# Substitutions in a minibinder against a Phytoplasma tRNA methyltransferase

The starting design is a 73-residue minibinder with three helices, modelled against the strands and neighbouring loops of a tRNA methyltransferase from Phytoplasma.

Target sequence: MKRIPFIASLTKGYNTVLDIGTDHGLVLKKAFQKGYIQKAIASDLRSKPLLQSQKNLQNYPVTFYLSDGFAKIDQDFDLALICGLGTHTIIKILEQAPNKSKHFVLGAQSKQKYLKQWLSENHFTTLAEYYLFDKFFYSFLKITGIN

Starting design: NEELSEELVELIIEIFLKQDEIYDVEDNSGDKKLIKKLKKEYKKLVKKFLKFKLDESEIQKFIAEAFKLLLDN

Folding the sequences together gives this model.
Amino acid sequence: MKRIPFIASLTKGYNTVLDIGTDHGLVLKKAFQKGYIQKAIASDLRSKPLLQSQKNLQNYPVTFYLSDGFAKIDQDFDLALICGLGTHTIIKILEQAPNKSKHFVLGAQSKQKYLKQWLSENHFTTLAEYYLFDKFFYSFLKITGIN
Amino acid sequence: NEELSEELVELIIEIFLKQDEIYDVEDNSGDKKLIKKLKKEYKKLVKKFLKFKLDESEIQKFIAEAFKLLLDN
Repeated sequence: MKRIPFIASLTKGYNTVLDIGTDHGLVLKKAFQKGYIQKAIASDLRSKPLLQSQKNLQNYPVTFYLSDGFAKIDQDFDLALICGLGTHTIIKILEQAPNKSKHFVLGAQSKQKYLKQWLSENHFTTLAEYYLFDKFFYSFLKITGIN
Repeated sequence: NEELSEELVELIIEIFLKQDEIYDVEDNSGDKKLIKKLKKEYKKLVKKFLKFKLDESEIQKFIAEAFKLLLDN
């Protein structure tokens, strides 16, 4: 199974999805094409990928933020995707989440053991674990925490 | 069979460890010569894995087993 359609499939059942580090916006585009979500929030730290995401998502109800994690994001969401990032970056983003009781899908590039330990120690519950091979082996965690 | 399943799980673990090693070198030293060597080794392991021609259900099963062994200890 390909990585982009797989991550998009994890948005099914959520109304508003935030994609932190959206890059070119292809996960959200797939989620809209499949009818999984009603609206989205796309963010990236980098202006060029975010501009490309605006082009790719121009026909869908998406709000865009040039943001370091949650720093500039002032809209509510049901699920946040935090994928394709290093574990330390994911942890920094989670520490600054405005509402930790939301659902999050984490896709760490490495150090998955440390991430799982940190989540347990910081009162996050793992709701589901997913695995995928698409050129590389990927693991994803769906989690929720406590404020 | 059981012997083939163990070989496959061990291969998947080896691939995960190689992925982690590449990431650690990239994140810490950035030693380009070492990264190139590690990526070459990684490609050989993946090629061996692809020869098993697993379907999606089998891939999910064996990756999950390998992750349990690797991450629970």

On binder helix 1, I12, I15 and Q19 gather around target F137, while D20 and Y23 meet the target loop from Q109 to K111. Helix 2 sets Y42 against target F136, and F49 and L50 against target F133. Helix 3 lays I63, A64 and F67 over target Y131, and its L71 reaches target Q112, K113 and K116.

All structures and outcomes here are computed predictions, not experimental findings. Each variant is built on, and compared with, the best design so far, called the parent.

## I63K+A64F+N73E

The predicted interaction with the target suffers greatly under I63K+A64F+N73E. In the parent, binder I63 rests among target Y131, F133 and F137, with A64 beside Y131. The variant cannot be placed reliably. A charge among aromatic rings and added bulk next door are plausible causes, though neither is tested alone.

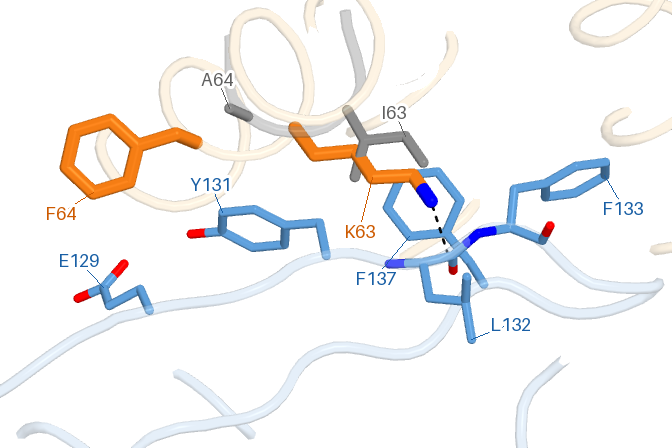
I63K and A64F near target Y131, F133 and F137, with old side chains gray, new ones orange and target residues blue. Throughout, dashed lines are the polar contacts of just the one model drawn; the text counts only contacts that most of the models share.

## Q19F+I59M

The modelled effect of Q19F+I59M on binding is strongly detrimental. Binder Q19 touches target F136 and F137 and hydrogen-bonds to the F137 backbone. Phenylalanine cannot form that bond and keeps only the F136 contact. M59 engages target F133 more fully than I59, apparently without compensating.

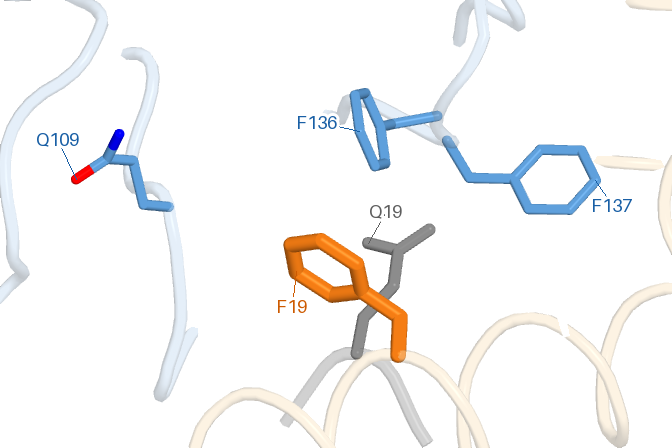
Q19F with target Q109, F136 and F137.

## Q60Y

The Q60Y variant's predicted affinity stays about level with the parent's. Binder Q60 hydrogen-bonds to the backbone of target Y131. Tyrosine bonds to the backbone of target E129 instead and lies against Y130 and Y131. The trade seems even, and Q60 stays.

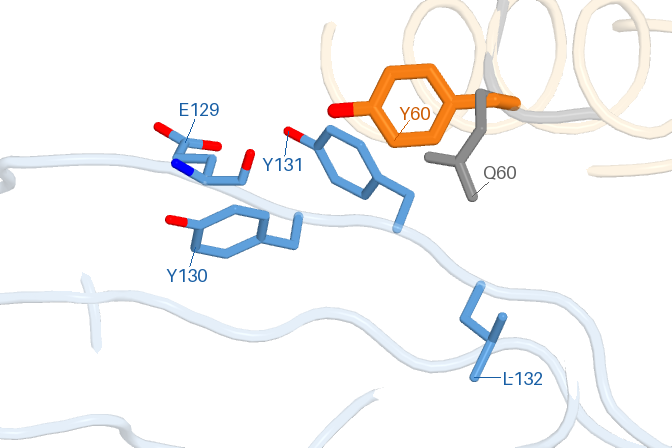
Q60Y with target E129, Y130 and Y131.

## D20K+I63R+A64G

Against the parent, D20K+I63R+A64G ranks far lower for predicted binding. No dependable bound arrangement emerges, so any explanation rests on the old contacts. R63 would bring charge to the target's aromatic patch, K20 would sit near target K111, and G64 may loosen helix 3.

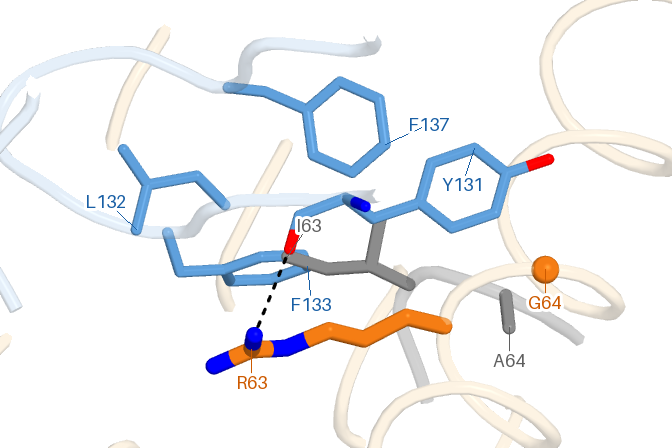
I63R and A64G with target Y131, F133 and F137.

## I63H

The binder with I63H is expected to bind far more avidly than the parent. Histidine keeps isoleucine's contacts with target Y131 and F137, exchanges F133 for Y138, and hydrogen-bonds to target S139. Binder Q60 and F67 gain contacts with target Y131 and Q112 respectively, although binder D20 loses its bond to the target K111 backbone.

Histidine probably suits this site because its flat ring fits among aromatics while offering a polar nitrogen to the serine. This variant becomes the parent.

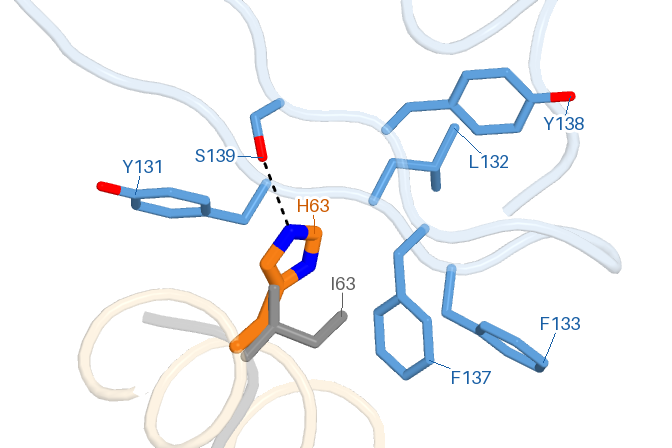
I63H with target Y131, F137, Y138 and S139.

## I12V+A64I

With I12V+A64I, the computed interaction suffers. Binder positions 12 and 64 still touch target F137 and Y131 respectively, but binder Q60 loses both its hydrogen bond and its packing with Y131. The larger I64, one helical turn away, may crowd it out, though V12 could also contribute.

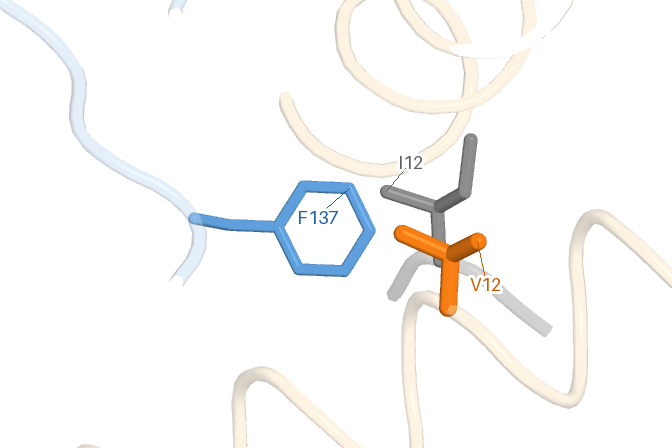
I12V with target F137.

## Q19F

On its own, Q19F has a detrimental effect on predicted binding. The new ring only grazes target Q109, giving up glutamine's contacts with target F136 and F137, backbone bond included. Binder Y42 also loses its bond to the target K135 backbone. Glutamine appears to fasten this region in a way that a nonpolar ring cannot.

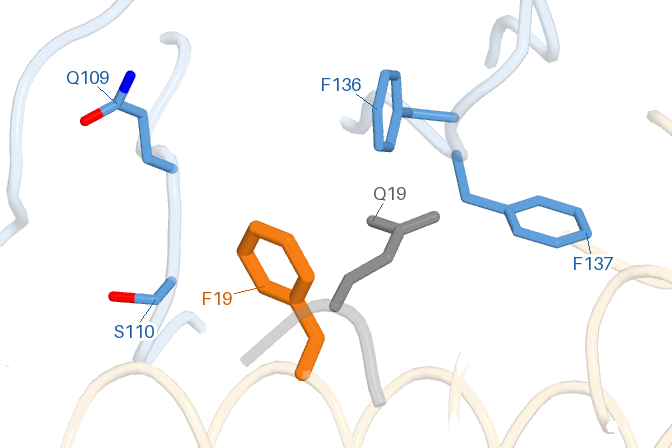
Q19F with target Q109, S110, F136 and F137.

## F49P

The F49P variant's predicted affinity sinks far below the parent's. Binder F49 leans on target F137, whereas the proline variant has no trustworthy placement. Proline lacks the backbone hydrogen that a helix needs, so distortion of helix 2 is a likely cause.

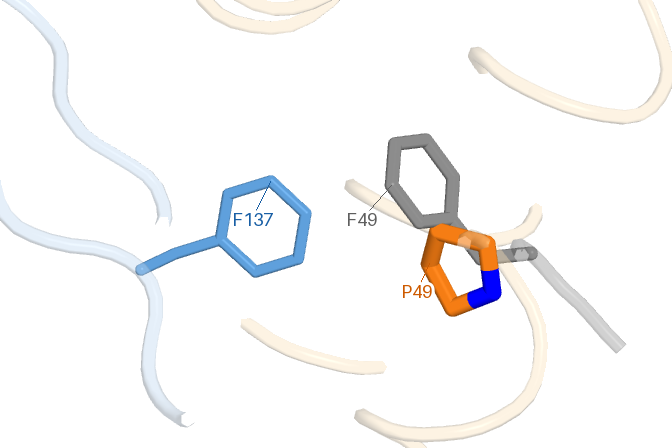
F49P with target F137.

## Y23F+L71V

Compared with the parent, Y23F+L71V ranks higher for predicted binding. Binder F23 keeps tyrosine's contacts with target G86, Q109 and S110, suggesting that the hydroxyl is dispensable. V71 adds target Q112 to the K113 and K116 contacts of leucine. Binder F67 now reaches target K116 and L141, and binder D20 regains its bond to target K111.

The shorter valine may let helix 3 settle closer, but the two substitutions are not separated. Both are carried forward.

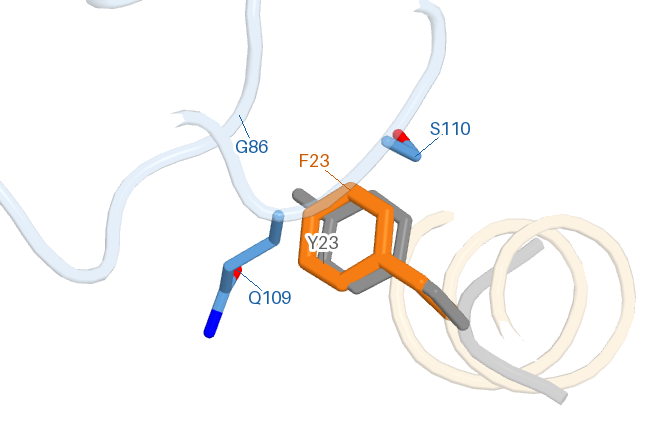
Y23F with target G86, Q109 and S110.

## D20A+F23I+F49Y

The binder with D20A+F23I+F49Y is predicted to bind much less avidly than the parent. A20 loses hold of target S110 and K111, and I23 keeps only S110 of the ring's former partners. Y49 adds target F133, but binder H63 parts from target Y138 and S139. The damage thus seems to spread beyond the substituted sites, and no single substitution can be blamed.

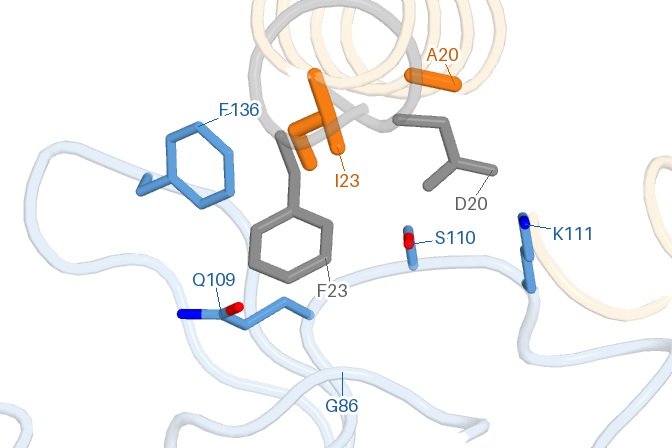
F23I and D20A with target G86, Q109, S110 and K111.

## S29T

The modelled interaction is essentially unaffected by S29T. Neither serine nor threonine at this binder position makes lasting contact with the target, which probably explains the indifference. The parent is kept.

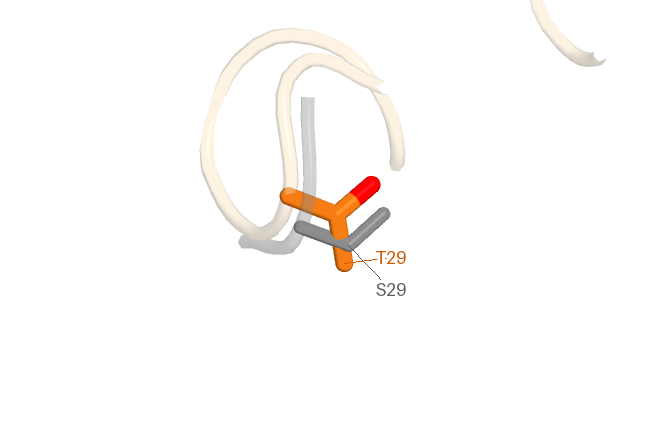
S29T, with no target residue close enough to draw.

## D20A+Y42H+I59V

The predicted effect of D20A+Y42H+I59V on binding is favorable. Binder A20, H42 and V59 keep their predecessors' contacts with target S110, F136 and F133 respectively, while the bonds to the target K111 and K135 backbones disappear. Elsewhere, binder D24 gains a hydrogen bond to target S110 as F23 leaves that residue, and binder F49 and Q60 pick up target F133 and Y131.

A small reseating may outweigh the lost bonds, but the contacts do not reveal which substitution helps. All three enter the parent.

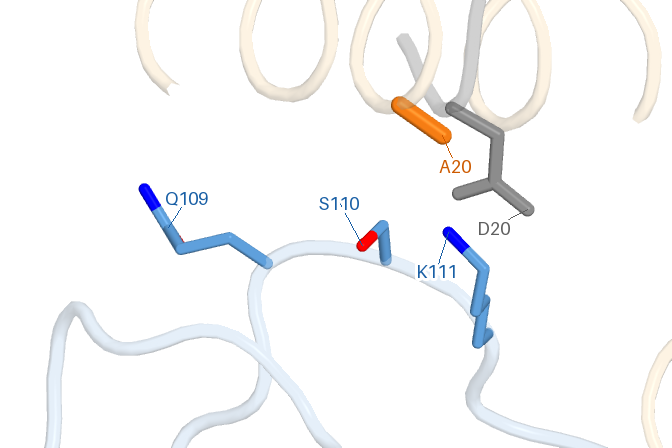
D20A with target Q109, S110 and K111.

## I13V+H63L+L70I

The computed affinity of I13V+H63L+L70I falls below the parent's. Binder L63 still touches target Y131, L132 and F137, but lacks histidine's Y138 contact and S139 bond. I70 gives up target Q112 and only brushes K113, while position 13 stays off the interface. The result fits a need for polarity at 63, although L70I may share the cost.

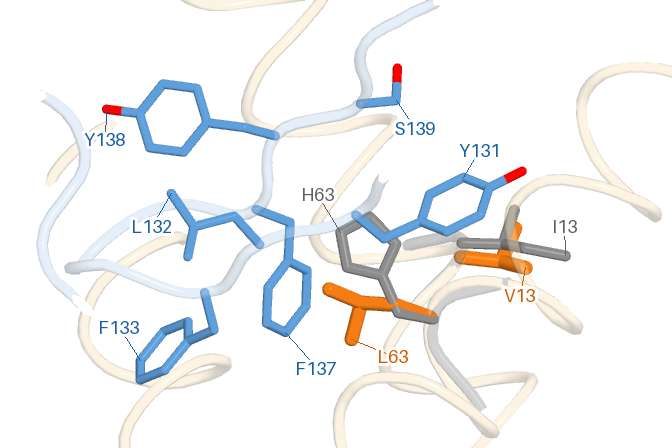
H63L and I13V with target Y131, F137, Y138 and S139.

## Q19L+F49V+V71D

Set beside the parent, Q19L+F49V+V71D ranks far lower for modelled binding, and its position on the target is uncertain. L19 cannot make glutamine's bond to the target F137 backbone, V49 offers less surface to target F133 and F137, and D71 puts a charge where valine lay against target Q112, K113 and K116. Their separate costs are unknown.

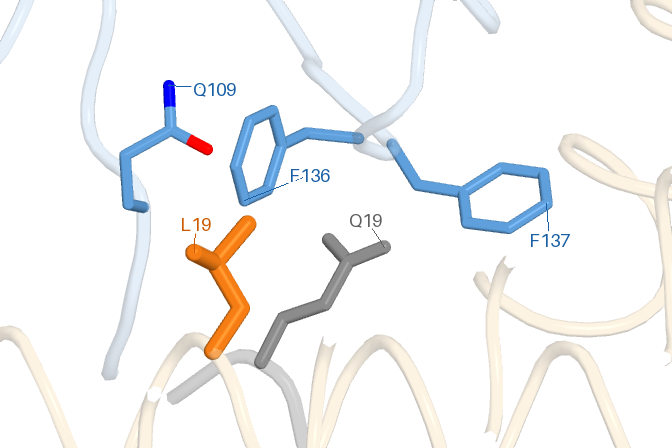
Q19L with target Q109, F136 and F137.

## V59I+Q60R+H63Q

With V59I+Q60R+H63Q, the binder is expected to bind less avidly than the parent. I59 still meets target F133, and R60 keeps the backbone bond to target Y131 but loses the packing. Q63 bonds to the backbones of target L132 and Y138 in place of the S139 side chain. Polarity alone may therefore be a poor replacement for histidine's ring, though H63Q is not isolated.

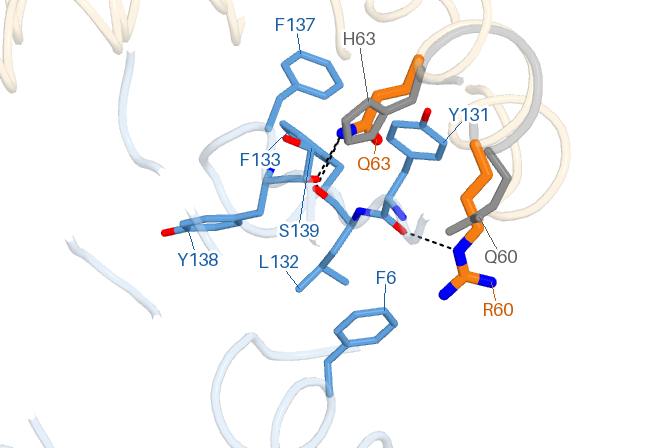
H63Q and Q60R with target Y131, L132, Y138 and S139.

## I12V+A64L+N73H

The predicted interaction suffers badly with I12V+A64L+N73H. The three binder positions keep their partners, target F137, Y131 and K113. However, binder A20, F49 and Q60 lose packing against target S110, F133 and Y131 respectively. Bulk at 64 may again push the surfaces apart, but I12V is also present both times, and the contacts hardly explain so large a drop.

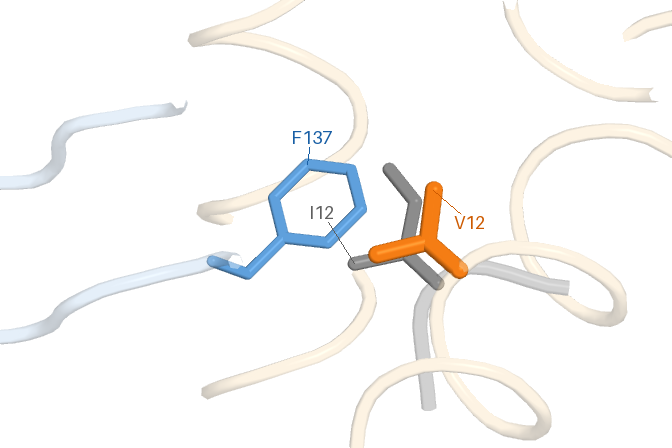
I12V with target F137.

## A20E+V59I

The computed effect of A20E+V59I on binding is roughly neutral. Binder E20 keeps the target S110 contact and adds a bond to the K111 backbone, while binder D24 loses its bond to S110, so the changes may cancel. Either side chain at 59 touches target F133. Neither substitution is retained.

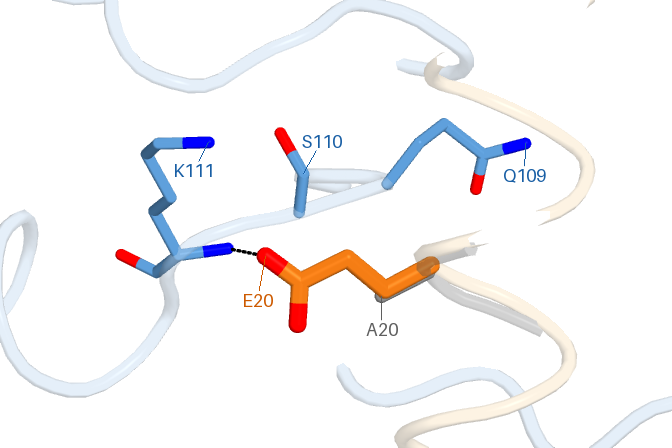
A20E with target Q109, S110 and K111.

## F49I

The F49I variant's predicted affinity remains close to the parent's. Binder F49 contacts target F133 and F137, whereas isoleucine only skims F137, and binder V59, Q60 and H63 also lose some packing. The contacts do not explain this tolerance, but it suggests that proline's earlier cost comes from the backbone more than from the missing ring. F49 stays.

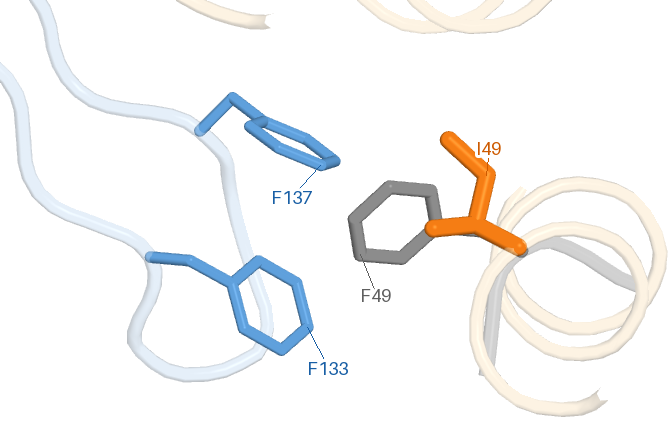
F49I with target F133 and F137.

## F16W

Relative to the parent, F16W ranks lower for predicted binding. Binder F16 touches target F137, and tryptophan adds target Y138 and Q112, with a hydrogen bond to the latter. Yet binder H63 loses its bond to target S139, D24 its salt bridge with target K111, and F67 its contact with target L141. The larger ring seems to win its contacts at the expense of more useful ones.

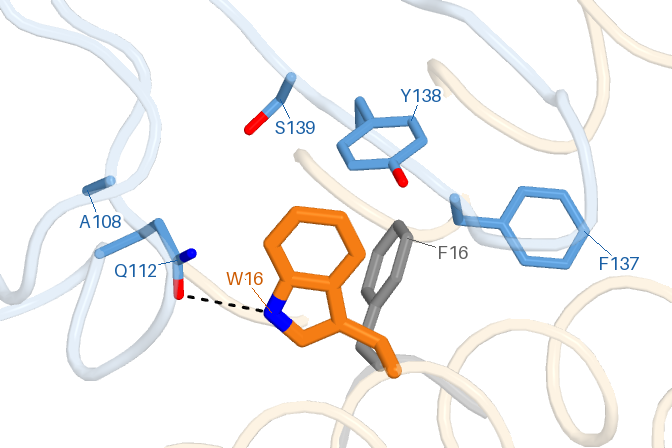
F16W with target Q112, F137, Y138 and S139.

## The final design

The best design overall is D20A+Y23F+Y42H+I59V+I63H+L71V. Its interface is modelled with confidence, and it is predicted to bind far better than the starting design.

Final sequence: NEELSEELVELIIEIFLKQAEIFDVEDNSGDKKLIKKLKKEHKKLVKKFLKFKLDESEVQKFHAEAFKLLVDN

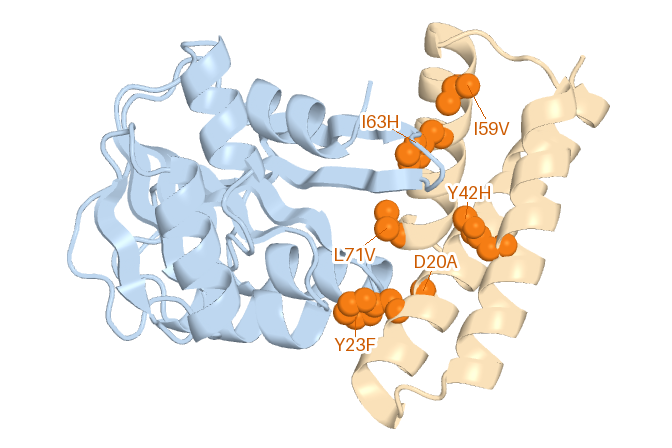
The final complex, with the target pale blue, the binder pale orange and side chains that differ from the start as orange spheres.

## What this target wants from a binder

The predictions favor nonpolar cover for the target's aromatic patch. Binder I12, I15, F16 and F49 surround target F137, while V46, F49, L50 and V59 meet target F133, and A64 and F67 lie over target Y131.

Within that cover, they favor two polar side chains, each supported by a single substitution. Histidine at binder position 63 sits among the rings and bonds to target S139, and glutamine at 19 bonds to the target F137 backbone. At the edges, the favored design has F23 against target L85, G86 and Q109, D24 paired with target S110 and K111, and V71 against target Q112, K113 and K116, though their individual worth is untested. There is latitude for threonine at 29, isoleucine at 49 and, in the starting design, tyrosine at 60, as well as for glutamate at 20 together with isoleucine at 59.

The predictions disfavor phenylalanine at 19, proline at 49 and tryptophan at 16. Less certainly, since the evidence comes from combined substitutions, they disfavor lysine or arginine at 63 and replacing the small alanine at 64. Extra contacts alone do not ensure better predicted binding, so each gain has to be weighed against what the rest of the interface loses.